Client: The target is an archaeal molybdopterin-guanine dinucleotide biosynthesis protein B (MobB) domain-containing protein.

Target sequence: MTPPVICIVGKSKSEKTRLMEELVKELKSRGLRVGALKHHKHDDFEMDKEGKDTWKYAKAGADTVAISSPVKLAVIKNVKGEIELGEILDRYFADNDIVLADGFALSDKPRIILADSSGDIETFKRGCEVVAVVGKTGLEINDIDSIVERILGFSKR

Starting binder: QSLSEIEAFLRKFGPRTEKEAEQAVVVLAFDLDIDVYDPANEAEVERYRAEVLAFLARTRANQ

Predicted structure:
């Protein structure tokens, strides 16, 4: 089954990152398996560290590199076009109870909107379901319990 | 950010009015991880606004 995804969108990058971190912590504390995903649009993305073995393998031309350990698996895969969000969820997040996505504002997925005005809400809603509004016009960003309750209520629907 | 990627974004966003064009600038900046509140980014944001307005003008001319 494709896990439910909720996108975190809005103009404030620092508040978005903080909210993502706090939501992951709280959802985990409630016993959920939580995935996190970031939409990065620049073609200059690099997660691997220069000089590492996998970095060298990738520079030599490997299309997929991976590191396997007893407790972690990391995979970096070159793609020839952006993989659709639903496919990413199906392939890589099927063992999660919920996924929080940083971005994907143009997707049709439900969203939490960081908003200080009704204009921000209108800009980022885009005809999609709104799980919560956080900021001056919504829930306090520090009221993590209320935001998580909205997430959990939405995910059970 | 390349012009073809900006155009792909704009085709998906679909702005039809000046208001929607301004919304598109804001969402595009967010999508590109550009902090619109940082004055150092003002020139870059204005460049994207120009691209968005050009897209809107082309869309209207083509009906």
């Amino acid at each position: 089954m494709t896990p439910p995804v909720i996108c975190i969108v809005g103009k404030s990058k620092s508040e978005k990152t903080r909210l993502m971190e706090e939501l992951v912590k709280e959802l985990k504390s409630r016993g959920l398996r939580v995935g996190a995903l970031k939409h990065h649009k620049h073609d200059d993305f690099e997660m691997d560290k220069e000089g590492k073995d996998t970095w060298k393998y990738a520079k030599a031309g490997a299309d997929t590199v991976a590191i396997s350990s007893p407790v972690k698996l990391a995979v970096i895969k070159n793609v020839k076009g952006e993989i659709e969000l639903g496919e990413i969820l199906d392939r890589y997040f099927a063992d999660n109870d919920i996924v929080l996505a940083d971005g994907f504002a143009l997707s049709d997925k439900p969203r939490i909107i960081l908003a200080d005005s009704s204009g921000d809400i209108e800009t980022f809603k885009r005809g999609c379901e709104v799980v919560a509004v956080v900021g001056k016009t919504g829930l306090e960003i520090n009221d993590i319990d209320s935001i998580v309750e909205r997430i959990l209520g939405f995910s059970k629907r | 950010q390349s012009l073809s990627e900006i155009e792909a974004f704009l085709r998906k966003f679909g702005p039809r009015t000046e208001k929607e064009a301004e919304q598109a600038v804001v969402v595009l900046a967010f999508d590109l991880d550009i902090d619109v509140y940082d004055p150092a980014n003002e020139a870059e944001v204005e460049r994207y606004r120009a691209e968005v307005l050009a897209f809107l003008a082309r869309t209207r001319a083509n009906q």

Consultant: The structures and binding effects are all predictions from modelled interfaces, not measurements.

Client: Does F13→Y/D31→E hurt binding?

Consultant: No, predicted binding is essentially unchanged, so the parent sequence stays. In the binder's first helix, Y13 rests against target L106 and R126, as F13 does. In the second, D31 lies against target K41, whereas the longer E31 hydrogen-bonds to H39 and the backbone of F104 and A105. Small shifts elsewhere, including lost packing between binder V27 and target F124, may offset those bonds.

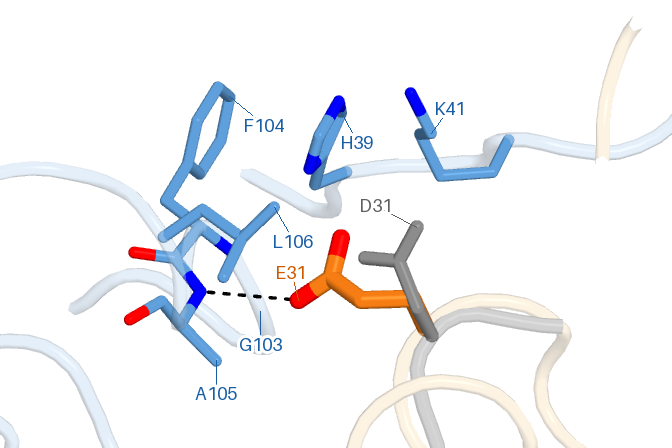
D31→E near target H39, K41, F104 and A105, with the old side chain gray, the new one orange and target residues blue. In every panel, a dashed line is a polar contact in that particular model; the text goes by what most predictions agree on, which may be fewer bonds.

Client: I need a binder at least as good as the parent sequence. Does F9→Q/K12→R/F13→L clear that bar?

Consultant: No, it is predicted to fall short. All three original residues sit in the first helix and touch target L106. The mutant has no reliable modelled position, so its contacts are unknown, but removing both aromatic rings plausibly weakens the cover over that leucine.

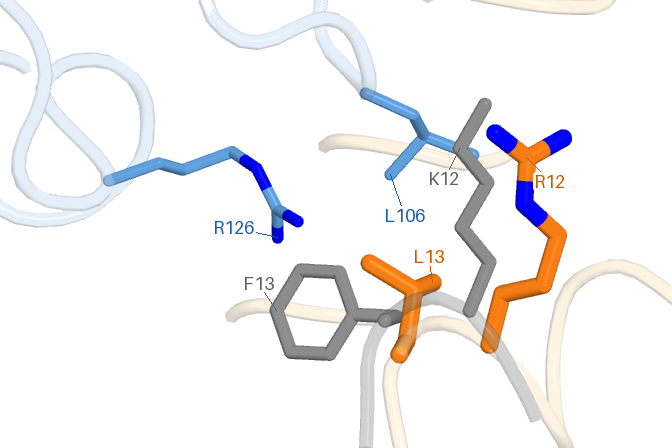
F13→L and K12→R beside target L106 and R126.

Client: How does V26→Q/V27→Y/L32→R alter the interaction?

Consultant: The predicted interaction is diminished, and the binder's placement becomes uncertain. In the parent's second helix, both valines touch target F124, V26 also meets K11 and T123, and L32 lies against H42. Larger, more polar replacements may fit these spots poorly.

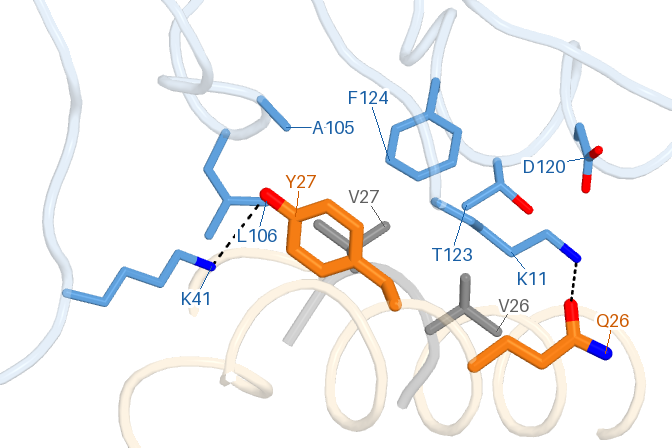
V27→Y and V26→Q near target K11, T123 and F124.

Client: What does D31→E/Y37→D do to affinity?

Consultant: It raises predicted affinity, and this mutant becomes the parent sequence. E31 again reaches target H39 and the backbone of F104 and A105. In the binder's loop, Y37 merely leans on target K11, while D37 forms a salt bridge with it. Since D31→E gives no net gain alongside F13→Y, the benefit may come from D37 or from the combination.

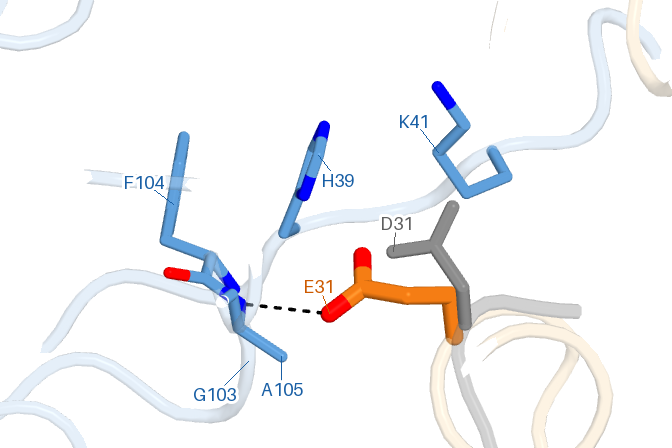
D31→E among target H39, K41, G103, F104 and A105.

Client: Is Q23→L/F30→L/D35→G harmful to binding?

Consultant: Yes, predicted binding suffers badly, with no dependable arrangement of the complex. In the parent's second helix, Q23 touches target T123, and F30 nestles among V9, G10, K16, G103, A105 and F124. Loop residue D35 only grazes target K11. Altered packing or a floppier loop could be responsible.

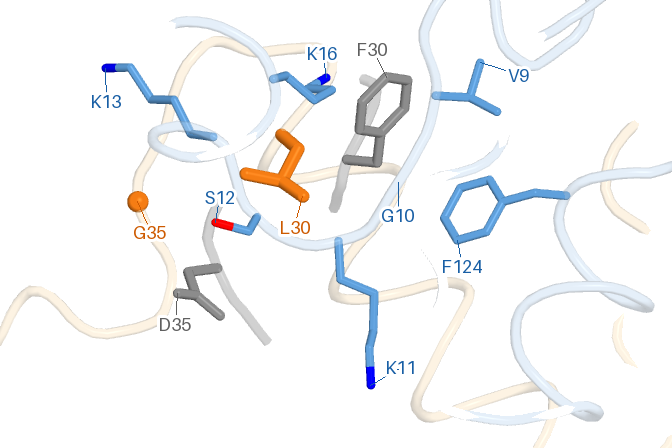
F30→L and D35→G near target V9, G10, K11, K16 and F124.

Client: Does K12→T/E31→D/L32→F at least match the parent sequence?

Consultant: No, its predicted binding is weaker. T12 still touches target L106, and F32 keeps the leucine's contacts with K41 and H42. The shorter D31 gains a salt bridge to target K41 but gives up the hydrogen bonds to H39, F104 and A105. The bridge from D37 to target K11 also disappears. I infer that reach matters at position 31, as well as charge.

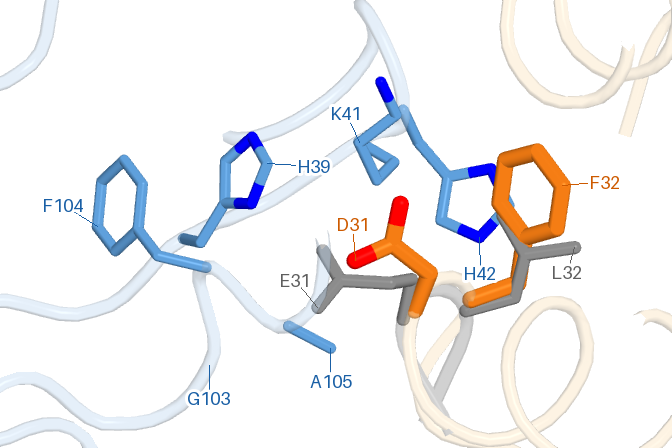
E31→D and L32→F near target H39, K41, H42, F104 and A105.

Client: Tell me how E5→Q/F9→V/F13→L affects the interaction.

Consultant: It is greatly diminished in the prediction, and no clear binding mode emerges. Neutralizing E5 should relieve repulsion from nearby target D43, but the first helix also loses both rings that meet L106. This again suggests that the phenylalanines matter, though neither is changed alone.

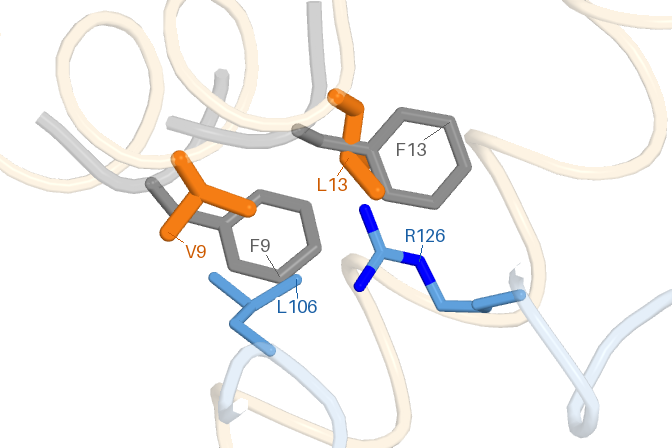
F13→L and F9→V beside target L106 and R126.

Client: What happens to affinity with K12→R/K19→N?

Consultant: Predicted affinity drops. R12 keeps the lysine's contact with target L106. In the second helix, K19 forms a salt bridge with target E122, which the short, neutral N19 hardly reaches. Losing that charge pair is the likelier cause.

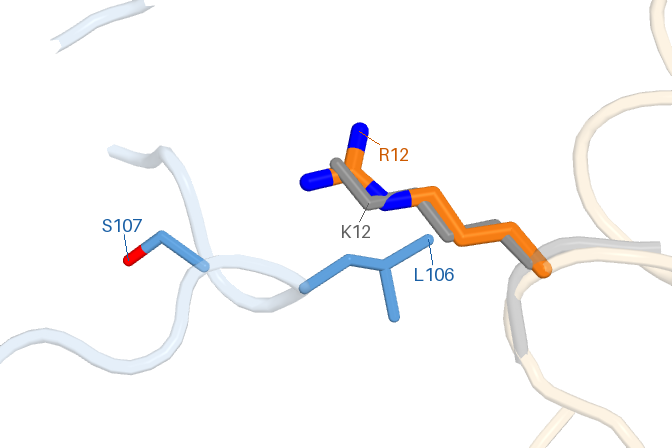
K12→R beside target L106 and S107.

Client: Does F13→Y/Q23→F/D37→P hurt binding?

Consultant: Yes, severely, by the prediction, and the mutant cannot be placed with confidence. Y13 is tolerated in an earlier mutant, so suspicion falls on the others. F23 brings a bulky ring to where glutamine meets target T123, and proline constrains the loop while removing the acid that pairs with target K11.

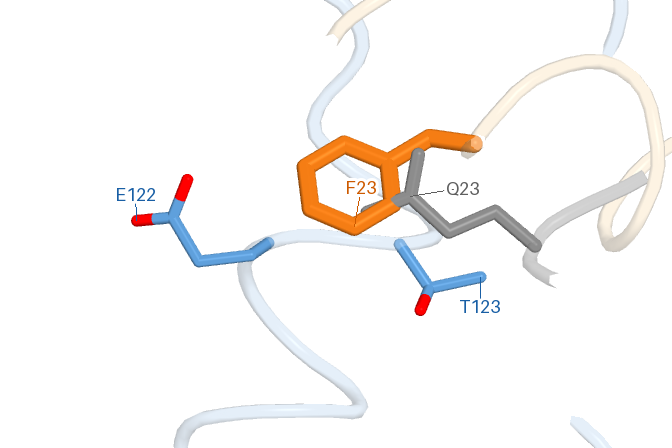
Q23→F beside target E122 and T123.

Client: Is K12→M/Q23→N/D35→G at least as good as the parent sequence?

Consultant: No, it is predicted to fall far short, with its docking unresolved. Methionine could plausibly replace K12 against target L106, but asparagine may be too short to reach T123 as Q23 does. The loop glycine is another suspect, so the cause stays open.

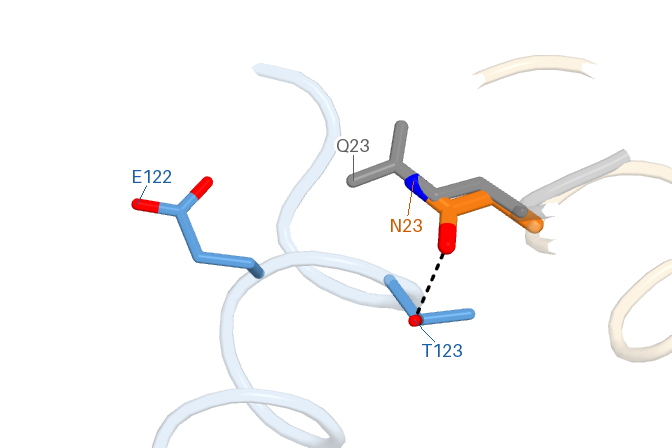
Q23→N beside target E122 and T123.

Client: How does F13→Y/Q23→Y/F30→N change the interaction?

Consultant: The modelled interaction is much weaker, and there is no trustworthy structure to inspect. Another large ring replaces Q23 beside target T123, while a polar amide replaces F30 and its broad packing around V9, A105 and F124. Either could contribute.

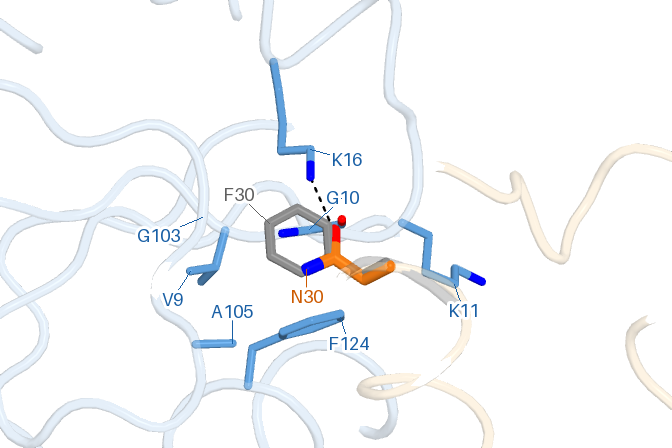
F30→N among target V9, G10, K16, G103, A105 and F124.

Client: What does F30→M/E31→W/D37→Y do to affinity?

Consultant: It reduces predicted affinity. M30 keeps much of the ring's packing but loses target K16 and G103. W31 lies against target H39 and K41 without the glutamate's hydrogen bonds, and Y37 trades the salt bridge to K11 for a hydrogen bond and packing. Binder D33 also switches a bridge from target K16 to K13. Aromatic bulk seems a poor substitute for the two acids.

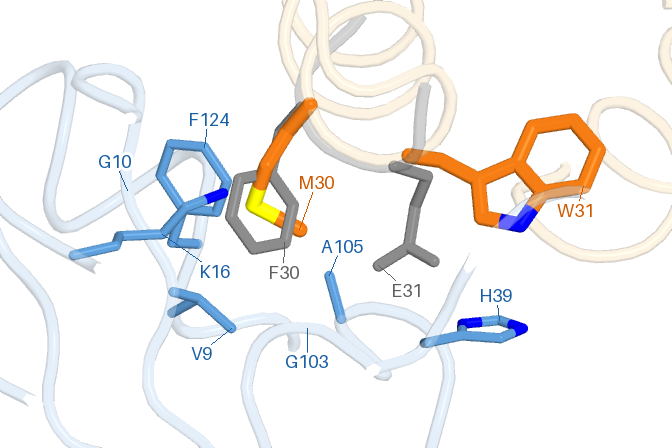
F30→M and E31→W near target V9, K16, H39, A105 and F124.

Client: Does S4→A/K12→Q cost any binding?

Consultant: No, predicted binding is about the same, and the parent sequence stays. Position 4 in the first helix has no lasting target contact either way. Q12 touches target L106 as lysine does, suggesting that this contact needs no positive charge.

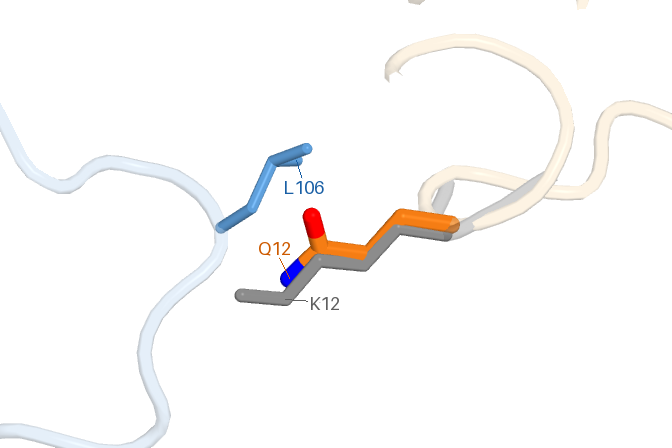
K12→Q beside target L106.

Client: Does Q23→L/V26→A/D33→E hold up against the parent sequence?

Consultant: No, it is predicted to bind far more weakly, with no settled position on the target. Besides replacing Q23, it trims V26, which touches target K11, T123 and F124. The parent's loop residue D33 lies against target K13 and forms salt bridges with K16 and K38. Glutamate keeps the charge, but its extra length might misplace it.

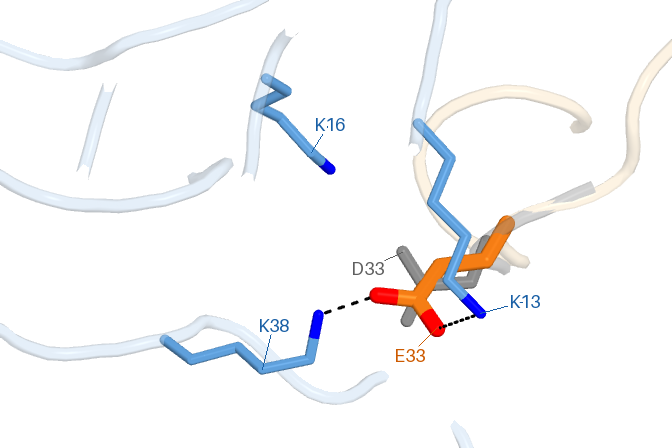
D33→E near target K13, K16 and K38.

Client: Describe the effect of K19→I/F30→Y/L32→R on the interaction.

Consultant: The predicted interaction is diminished. I19 loses the salt bridge to target E122. Y30 touches only target K11 and F124, leaving most of the phenylalanine's contacts behind. R32 keeps the packing on target K41 and H42 but puts a positive charge beside that lysine. Binder D33 also loses its bridge to target K16, so several penalties may add up.

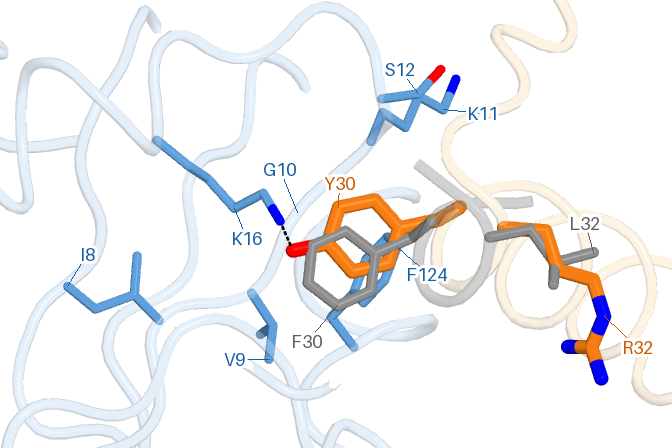
F30→Y and L32→R near target V9, G10, K11, K16 and F124.

Client: What does K12→I/V36→Q mean for affinity?

Consultant: It leaves predicted affinity about level, so the parent sequence is kept. I12 still meets target L106, and Q36 in the loop rests on K11 as valine does. D37 loses its bridge to target K11 while D33 gains one to K13, perhaps compensating.

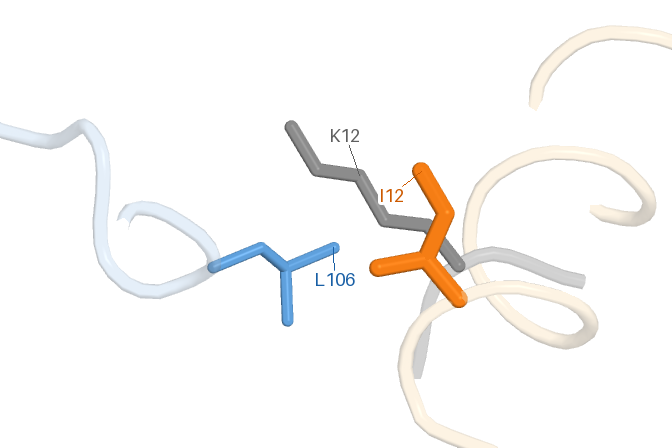
K12→I beside target L106.

Client: Does F30→S/E42→K/A43→P hurt binding?

Consultant: No, it helps greatly in the prediction, and this mutant becomes the parent sequence. S30 gives up most of the ring's packing but still touches target F124, and its backbone hydrogen-bonds to K16. E31 gains packing against target G103 and F104, although D33 loses its bridge to K16. Positions 42 and 43, in the binder's third helix, make no persistent target contact before or after. A small residue may let the second helix settle closer, or the distant changes may influence the fold. The contacts cannot apportion the credit.

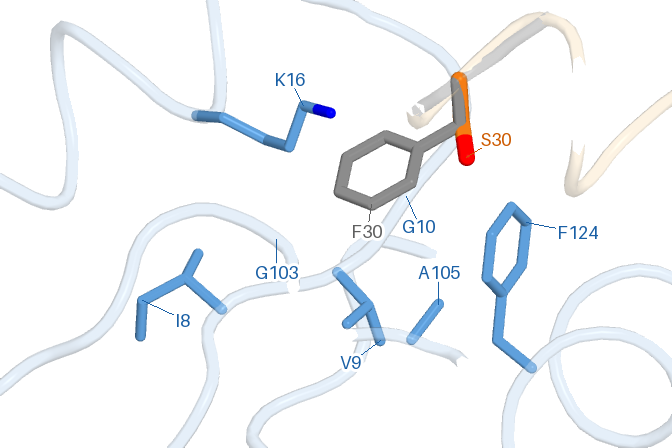
F30→S among target V9, G10, K16, G103, A105 and F124.

Client: Which design comes out best overall?

Consultant: That last mutant, which carries F30→S/D31→E/Y37→D/E42→K/A43→P relative to the start. Its modelled interface is confident and its predicted binding far better.

Final binder: QSLSEIEAFLRKFGPRTEKEAEQAVVVLASELDIDVDDPANKPEVERYRAEVLAFLARTRANQ

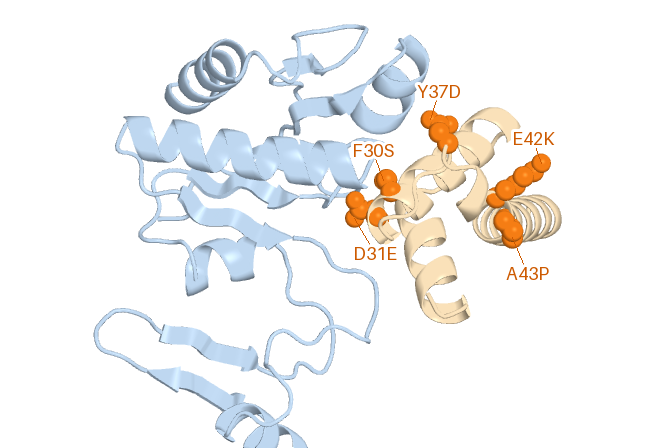
The final complex, with the target pale blue, the binder pale orange and side chains that differ from the start as orange spheres.

Client: What does this target want from a binder?

Consultant: The predictions favor acids facing its basic and polar patches: binder E31 reaching target H39 and the backbone of F104 and A105, D33 near K38, and D37 near K11. Binder K19 supplies the opposite charge for target E122.

They also favor aromatic rings at binder positions 9 and 13 over target L106, valines at 26 and 27 against F124, and leucine at 32 beside K41 and H42. Q23 is worth keeping against target T123, since every mutant replacing it fares far worse, though always with other changes. Position 30 does best as serine, accompanied by K42 and P43, while positions 4, 12 and 36 tolerate some variation.

The predictions argue against removing both first-helix rings, losing the charge at 19, shortening or enlarging E31, and placing arginine at 32 beside target K41. Because the changes come in groups, these preferences for individual residues remain inferences.